Mutating a nanobody against a Myxococcota DUF2625 domain-containing protein

The target was a DUF2625 domain-containing protein from Myxococcota: MPVSREDGQRTLESLQVSTRSPMGALAFHTGGLLVDHGWLRILGGGCDEFPRALDRWNHVGATPRCHHGLLIADDLVGGFFAWFREPRTIHYLAPDTLEWEDLGFGYTDWLRWTFTEAFRTFASDFRWDGWEKEVPRADQALGIYPPLFTEKSHISKRARRAVPIDEVWLLINQFADQLRTE

The starting nanobody, numbered sequentially along its chain like the target, was: QVQLVESGGGVVQTGDSLMLSCTVSGHTSSIKSVGWFRQTPRKQREFVAAIIEFGDRPIYGNSVKGRFTVSRDNAKNMVYLRMNSLKPEDTAVYFCAVLADYYPRYAKEDAYDYWGQGTQVTVSS

This is the structural model for those sequences.
């Protein structure tokens, strides 16, 4: 997806990265990537079709949205990918466990993995027949009721509707906090 | 057809160290991630640690972080779990397992295709 030069440059400067890194190149040259028919949304410099930028979504320069590191992507079912500061690997906040799961990848290896059949196998655990027809805009994900971490029913039997991604982020963290206090 | 055999279990005292070994054999064309799980009576298997195929990076469960280390010797097809500062709560049957192809849900037991028979570790108070 195309990105304006101004937005790409702003994103690089805010993140203090260069185009020699894969993340810097992605942010400078693209508005973001839609992977596997829009299942996965990888953040970049932002554009009309992907109206979230890496730096602005993460609140770079202010109180961070994610205290573990940089949110780099999310998926249709409200899973979030973050590049943690410690350890320096990609973690997945899984909507079925509400735990940050260390995937063991650095950013470059993680990015390559998202383009492989292996990623599709990983994603398939959360899919249902016809999911491609339910893909919302890149700044939305599906709100799922009952939530995936509760009942064992298959996702095909749950109610699903498009919800702004910032609301999904807020809600999944509220649920995770509630479970930890029990 | 992958086979796993754990060894090195036994009876030790609180505060002792022990090293478990997992021999991974069978038909595989690539290095795979290996996880360690443990089970006590009446409980589900608990994730202990894993060593990831990418860069041999370790992942640890919260209850063992800082006390256990996992490592691999690819030339010998061996994975090791070094357990330091053992507690009675570490008493369990320890299993090694091989992760399903490219399924990086390392702490989920149903993500693992092949399991060893287990080795008993008993930590006396």

All structures and binding outcomes here were computed predictions, and none came from an experiment.

The first mutant combined p.Ile52Val and p.Arg57Gly in the binder's CDR2 loop with p.Tyr102Phe in CDR3. The starting design had no reliable placement on the target, so the old residues had no assignable contacts. With these mutations, the binder was predicted to bind about as before. It still lacked a settled position, and the starting design was retained.

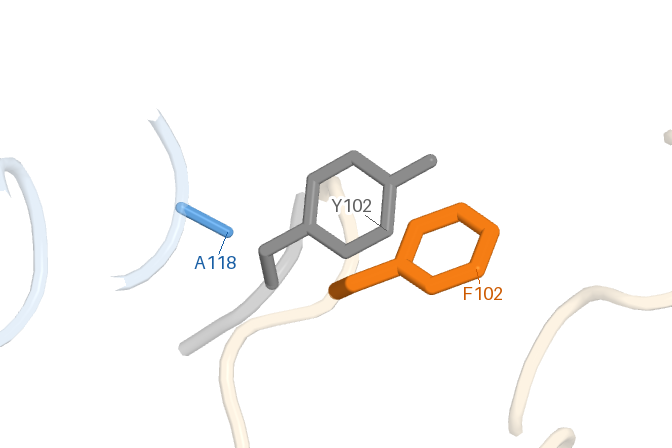
The binder's p.Tyr102Phe with target Ala118, with the old side chain in gray, the new one in orange and the target in blue. Each close-up shows one of several predicted models, with close polar atoms joined by dashes; the description keeps to bonds found in a majority of the models.

The next mutant, p.Phe54Met, replaced a CDR2 aromatic ring, also without known partners, with a flexible hydrophobic chain. For predicted binding, the mutation was essentially inconsequential. No dependable interface emerged, and Phe54 stayed.

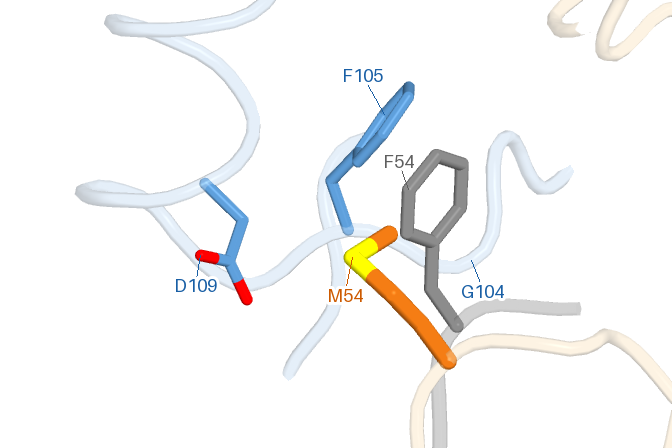
The binder's p.Phe54Met with target Gly104, Phe105 and Asp109.

In CDR3, p.Tyr103His put a smaller polar ring in place of a tyrosine whose contacts were likewise undefined. The computed affinity trailed that of the starting design, and the mutation was dropped. Neither design was placed firmly enough for contacts to explain the difference.

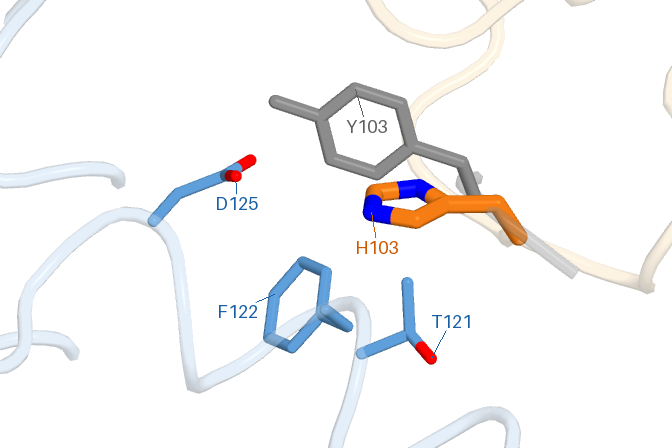
The binder's p.Tyr103His with target Thr121, Phe122 and Asp125.

The mutations p.Arg57His in CDR2 and p.Ala107Ser in CDR3 came together, again at positions without established contacts. Should both be made, the prediction ran, recognition of the target would improve, and this became the best design so far. The binder now took a defined position, with its His57 resting against target Pro87, Thr89 and Gly104 and hydrogen-bonding to target Asp102. Its Ser107 made no lasting contact. A compact polar ring plausibly suited this loop-lined patch better than a long arginine, although neither mutation was tested alone.

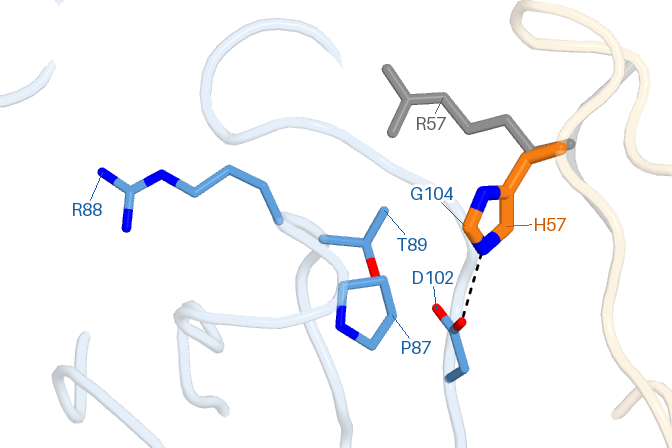
The binder's p.Arg57His with target Pro87, Thr89, Asp102 and Gly104.

Onto that design went p.Ile59Gly, p.Tyr103Asn and p.Pro104Gln. Binder Ile59 had leaned on target Asp102, and binder Tyr103 had lain against target Phe122 and Asp125, hydrogen-bonding to the latter. Binder Pro104 had nestled among target Leu103, Phe105, Trp113 and Phe122. In the model, the set seemed highly unfavorable to binding and was discarded. The defined interface vanished, perhaps because glutamine brought a polar, flexible residue into a hydrophobic cluster while the other mutations removed packing surface.

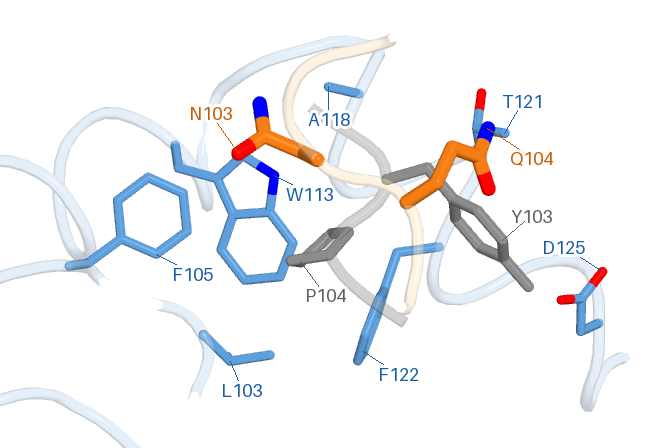
The binder's p.Pro104Gln and p.Tyr103Asn with target Leu103, Phe105, Trp113, Phe122 and Asp125.

The single mutation p.Tyr106Arg replaced a CDR3 tyrosine that had packed against target Leu103 and hydrogen-bonded to its backbone. It was flagged for a large predicted affinity loss and was not kept. The binder could no longer be placed reliably. Arginine could still donate hydrogen bonds, but its charged end was probably a poor substitute for an aromatic ring beside a leucine.

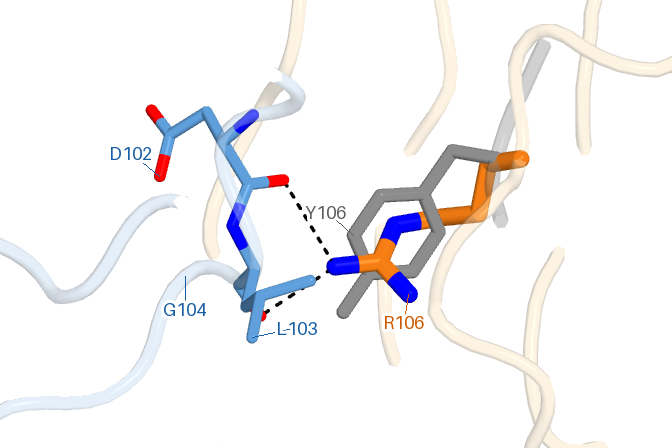
The binder's p.Tyr106Arg with target Asp102, Leu103 and Gly104.

Another mutant joined p.Ile59Tyr, p.Tyr103Glu and p.Lys108Arg. The isoleucine had touched target Asp102, the tyrosine had engaged target Phe122 and Asp125, and the lysine had formed a salt bridge with target Asp96. With these mutations, the binder was expected to bind far less avidly, so none was adopted. No trustworthy contacts remained. Repulsion between the new glutamate and target Asp125 was a reasonable suspect, though the three effects could not be separated.

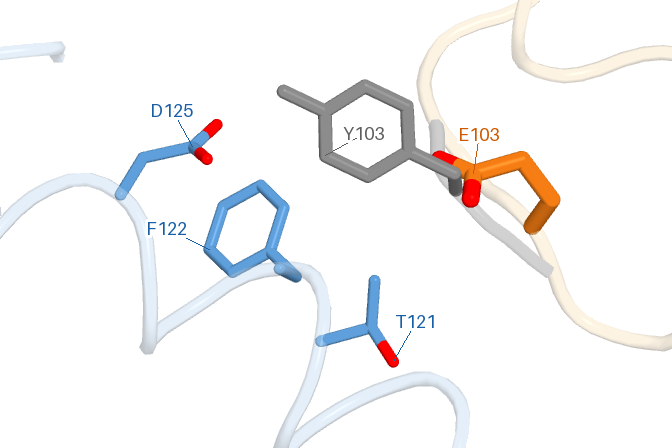
The binder's p.Tyr103Glu with target Thr121, Phe122 and Asp125.

Next came p.Ile59Arg, p.Arg105Tyr and p.Tyr106Phe. Binder Arg105 had formed salt bridges with target Asp96 and Glu101 while lying against target Phe122, and the isoleucine and tyrosine had met target Asp102 and Leu103, respectively. For modelled binding, the combination was very harmful and was set aside. The complex became uncertain, possibly because tyrosine could not replace the arginine's charge and phenylalanine had no hydroxyl to offer the target backbone.

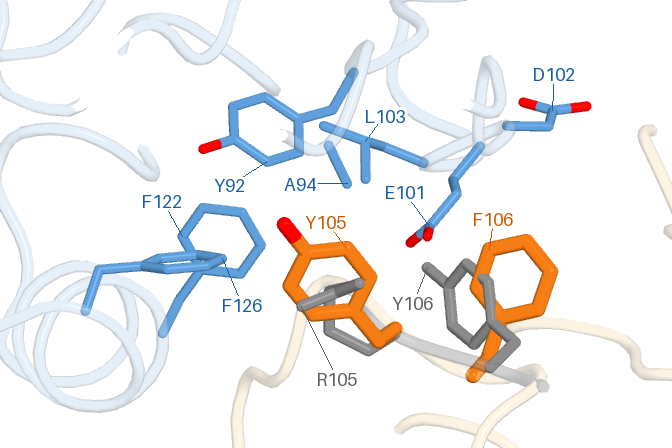
The binder's p.Arg105Tyr and p.Tyr106Phe, overlaid on the earlier design's pose, with target Glu101, Leu103 and Phe122.

The mutation p.Arg105Tyr also appeared with p.Phe54Tyr and p.Lys108Arg. Binder Phe54 had packed against target Phe105, while the two basic residues had shared target Asp96, the arginine also reaching target Glu101 and Phe122. The predicted affinity fell far short of that of the best design so far, which stood. No clear binding position survived. Loss of the salt bridges from binder Arg105 again offered an explanation, but the other mutations may have contributed.

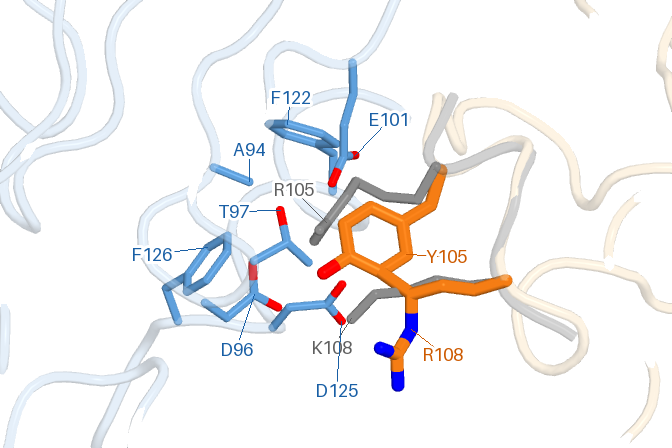
The binder's p.Arg105Tyr and p.Lys108Arg, overlaid on the earlier design's pose, with target Asp96, Glu101, Phe122 and Asp125.

Three adjacent CDR3 residues changed in p.Asp101Leu, p.Tyr102Phe and p.Tyr103Leu. Binder Asp101 had only grazed target Ala118, binder Tyr102 had met target Trp113 through packing and a backbone hydrogen bond, and binder Tyr103 had contacted target Phe122 and Asp125. Were all three made, recognition was predicted to deteriorate sharply, and they were left out. The interface lost definition. Leucine at binder position 103 could not hydrogen-bond to the target aspartate through its side chain, which may have been part of the cost.

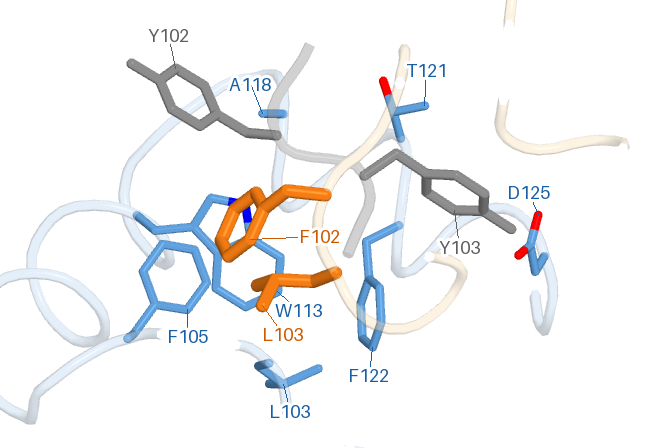
The binder's p.Tyr102Phe and p.Tyr103Leu, overlaid on the earlier design's pose, with target Trp113, Ala118, Phe122 and Asp125.

The set p.Tyr103Glu, p.Arg105Asp and p.Tyr106Trp altered the hydrogen-bond partners of target Asp125 and Leu103, along with the arginine bridging target Asp96 and Glu101. Placed in the best design so far, it appeared strongly unfavorable to computed binding and went no further. The binder had no dependable placement, probably in part because two new carboxylates would have faced an acidic surface.

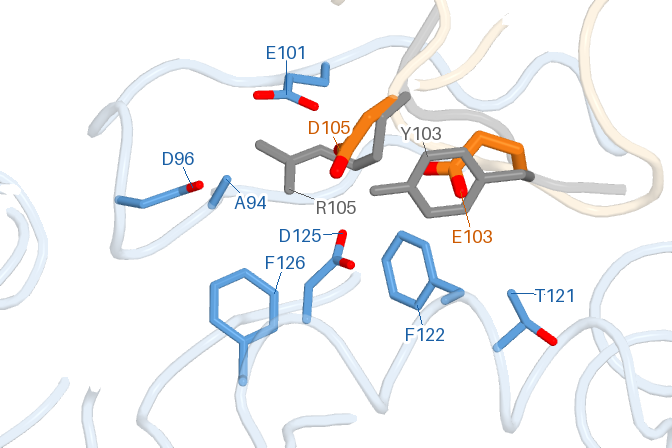
The binder's p.Tyr103Glu and p.Arg105Asp, overlaid on the earlier design's pose, with target Asp96, Glu101, Phe122 and Asp125.

The following mutant carried p.Tyr102Phe, p.Lys108Arg and p.Asp113Asn. The tyrosine had contacted target Trp113, the lysine had paired with target Asp96, and the aspartate had no persistent target partner. The prediction flagged an affinity gain, and all three were carried forward. Binder Phe102 packed against target Phe105 as well as Trp113, without the earlier backbone hydrogen bond. Binder Arg108 paired with target Asp125 instead, and binder Asn113 stayed out of steady contact. Broader aromatic packing or less negative charge near an acidic surface might have helped, but no single mutation could be credited.

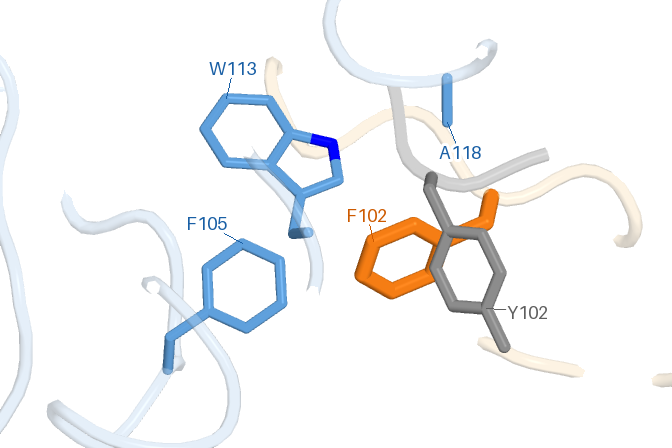
The binder's p.Tyr102Phe with target Phe105, Trp113 and Ala118.

That design then received p.Tyr103Phe, p.Pro104Leu and p.Arg105Lys. The tyrosine had hydrogen-bonded to target Asp125, the proline had sat against target Leu103, Phe105 and Trp113, and the arginine had bridged target Asp96 and Glu101. With these mutations, the modelled binder bound much less avidly, and they were rejected. Although charge and hydrophobic character were preserved, the binding position was not, suggesting that the hydroxyl, the proline's rigidity or the arginine's forked end mattered.

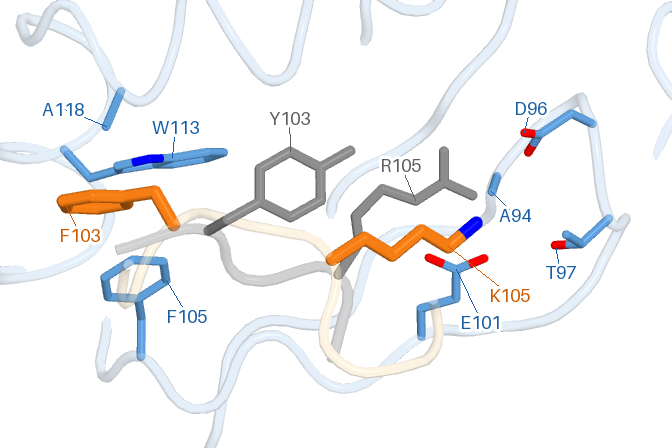
The binder's p.Tyr103Phe and p.Arg105Lys, overlaid on the earlier design's pose, with target Asp96, Glu101, Phe105 and Trp113.

In CDR2, p.His57Tyr replaced the histidine that had touched target Pro87 and Thr89 and hydrogen-bonded to target Asp102. For predicted binding, this was severely harmful, and histidine stayed. No reliable interface remained. The longer tyrosine presumably could not fit the same space while reproducing the hydrogen bond.

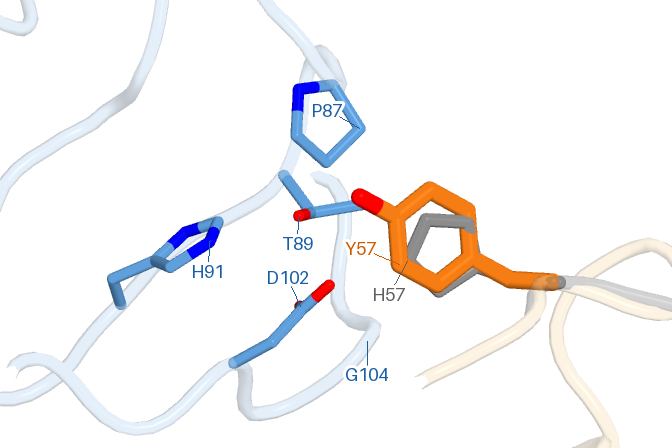
The binder's p.His57Tyr, overlaid on the earlier design's pose, with target Pro87, Thr89 and Asp102.

The mutations p.Pro58Gln, p.Phe102Met and p.Tyr103Trp followed. The proline had just brushed target Asp102, the phenylalanine had rested on target Phe105 and Trp113, and the tyrosine had engaged target Phe122 and Asp125. The expected affinity lagged far behind that of the best design so far, and the mutant was dropped. Its contacts could not be established. Tryptophan's bulk, the loss of the phenylalanine ring or a looser CDR2 could each have been responsible.

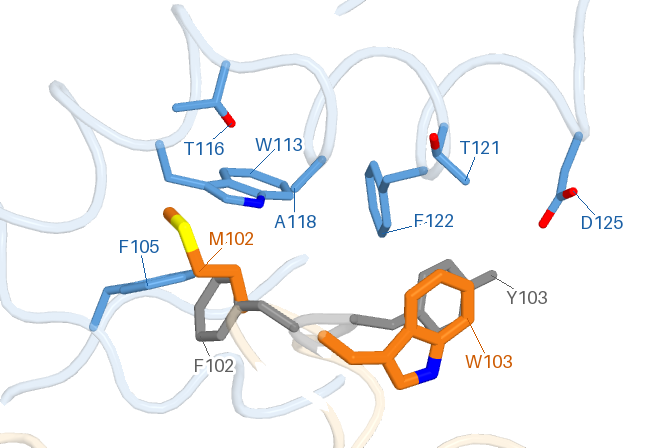
The binder's p.Tyr103Trp and p.Phe102Met with target Phe105, Trp113, Phe122 and Asp125.

The mutation p.Gly55Asn added a side chain at a CDR2 position that had made no consistent target contact. Should it be made, recognition was predicted to improve greatly, and the mutant became the best design so far. Binder Asn55 hydrogen-bonded to the backbone of target Gly104. Binder His57 also regained contact with that glycine, and binder Arg108 added a salt bridge to target Asp96. The new amide probably anchored CDR2 to accessible backbone and helped seat both loops.

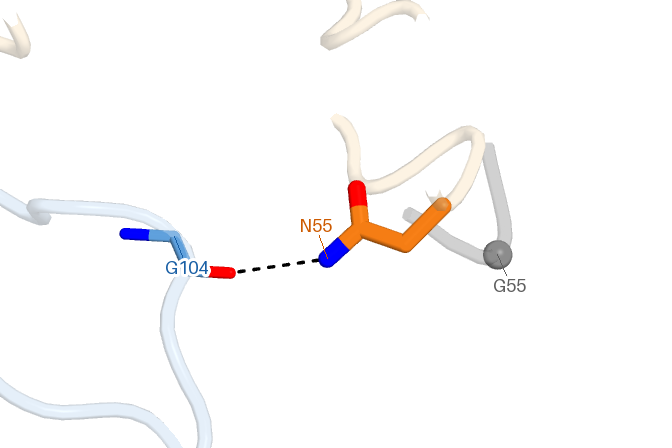
The binder's p.Gly55Asn with target Gly104.

In this setting p.Tyr103His was tried again, replacing a tyrosine that had packed against target Phe122 and Asp125 and hydrogen-bonded to the latter. It seemed about inconsequential for predicted binding and was not retained. The histidine lay against target Thr121 and Phe122 and kept the bond to target Asp125, so either polar ring could apparently do the job.

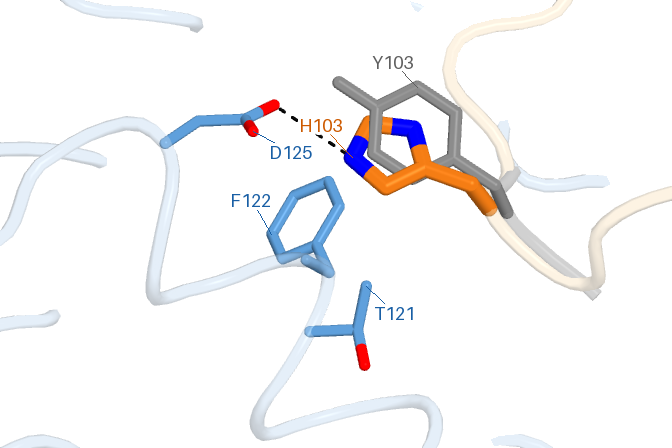
The binder's p.Tyr103His with target Thr121, Phe122 and Asp125.

Another mutant combined p.Tyr103His with p.Arg108Lys and p.Ala111Asn. The tyrosine had held target Phe122 and Asp125, the arginine had bridged target Asp96 and Asp125, and the alanine had no regular target partner. The combination was flagged for a predicted affinity gain and was kept. Binder His103 packed against target Phe122 and hydrogen-bonded to target Asp125, binder Lys108 paired only with target Asp96, and binder Asn111 made no steady contact. Binder Phe102 lost its packing against target Trp113. These contacts did not explain the gain.

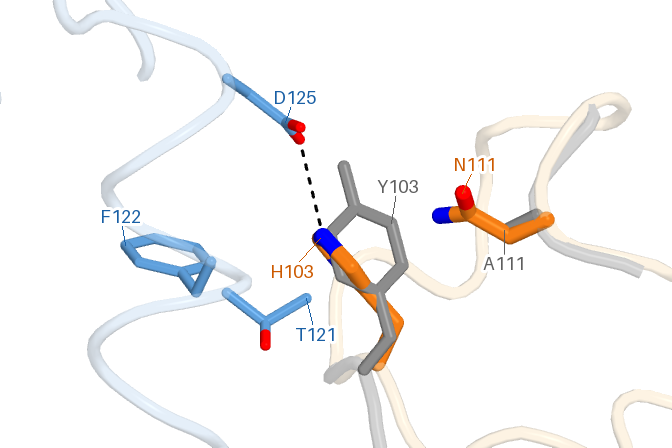
The binder's p.Tyr103His and p.Ala111Asn with target Thr121, Phe122 and Asp125.

That mutant was the best overall, with a well-defined modelled interface and far better predicted binding than the start. It carried p.Gly55Asn, p.Arg57His, p.Tyr102Phe, p.Tyr103His, p.Ala107Ser, p.Ala111Asn and p.Asp113Asn, with position 108 back at lysine.

Its sequence was: QVQLVESGGGVVQTGDSLMLSCTVSGHTSSIKSVGWFRQTPRKQREFVAAIIEFNDHPIYGNSVKGRFTVSRDNAKNMVYLRMNSLKPEDTAVYFCAVLADFHPRYSKEDNYNYWGQGTQVTVSS

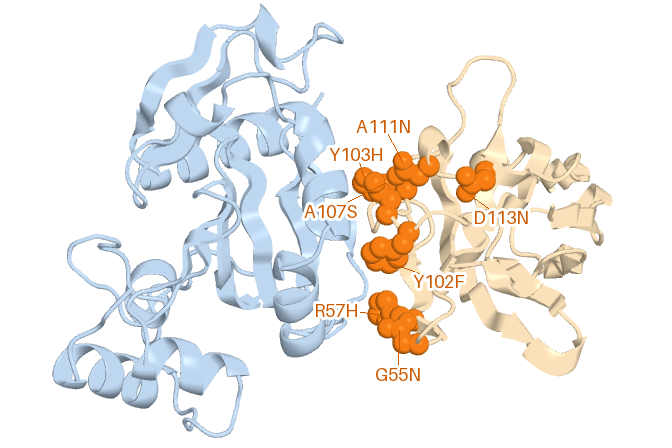
The whole final complex, with the target in pale blue, the binder in pale orange and side chains differing from the start as orange spheres.

In the binder's CDR2, the predictions favored compact hydrogen-bonding side chains: Asn55 for the backbone of target Gly104, and His57 for target Asp102 beside Pro87 and Thr89. Single mutations supported both choices. Around them, binder Ile52, Phe54 and Ile59 supplied packing against target Gly104, Phe105 and Asp102, respectively.

In CDR3, they favored binder Phe102 and Pro104 on the hydrophobic cluster around target Phe105, and binder Tyr106 against target Leu103. Binder position 103 suited a ring able to meet target Phe122 and hydrogen-bond to target Asp125, either histidine or tyrosine once the interface had formed. The acidic patch of target Asp96 and Glu101 was best met by binder Arg105, supported by lysine or arginine at binder position 108.

The predictions argued most directly against tyrosine at binder position 57 and arginine at 106. On the weaker evidence of combined mutations, they also disfavored replacing binder Ile59, Pro104 or Arg105, and placing acidic side chains at binder positions 103 and 105, opposite the target's own carboxylates.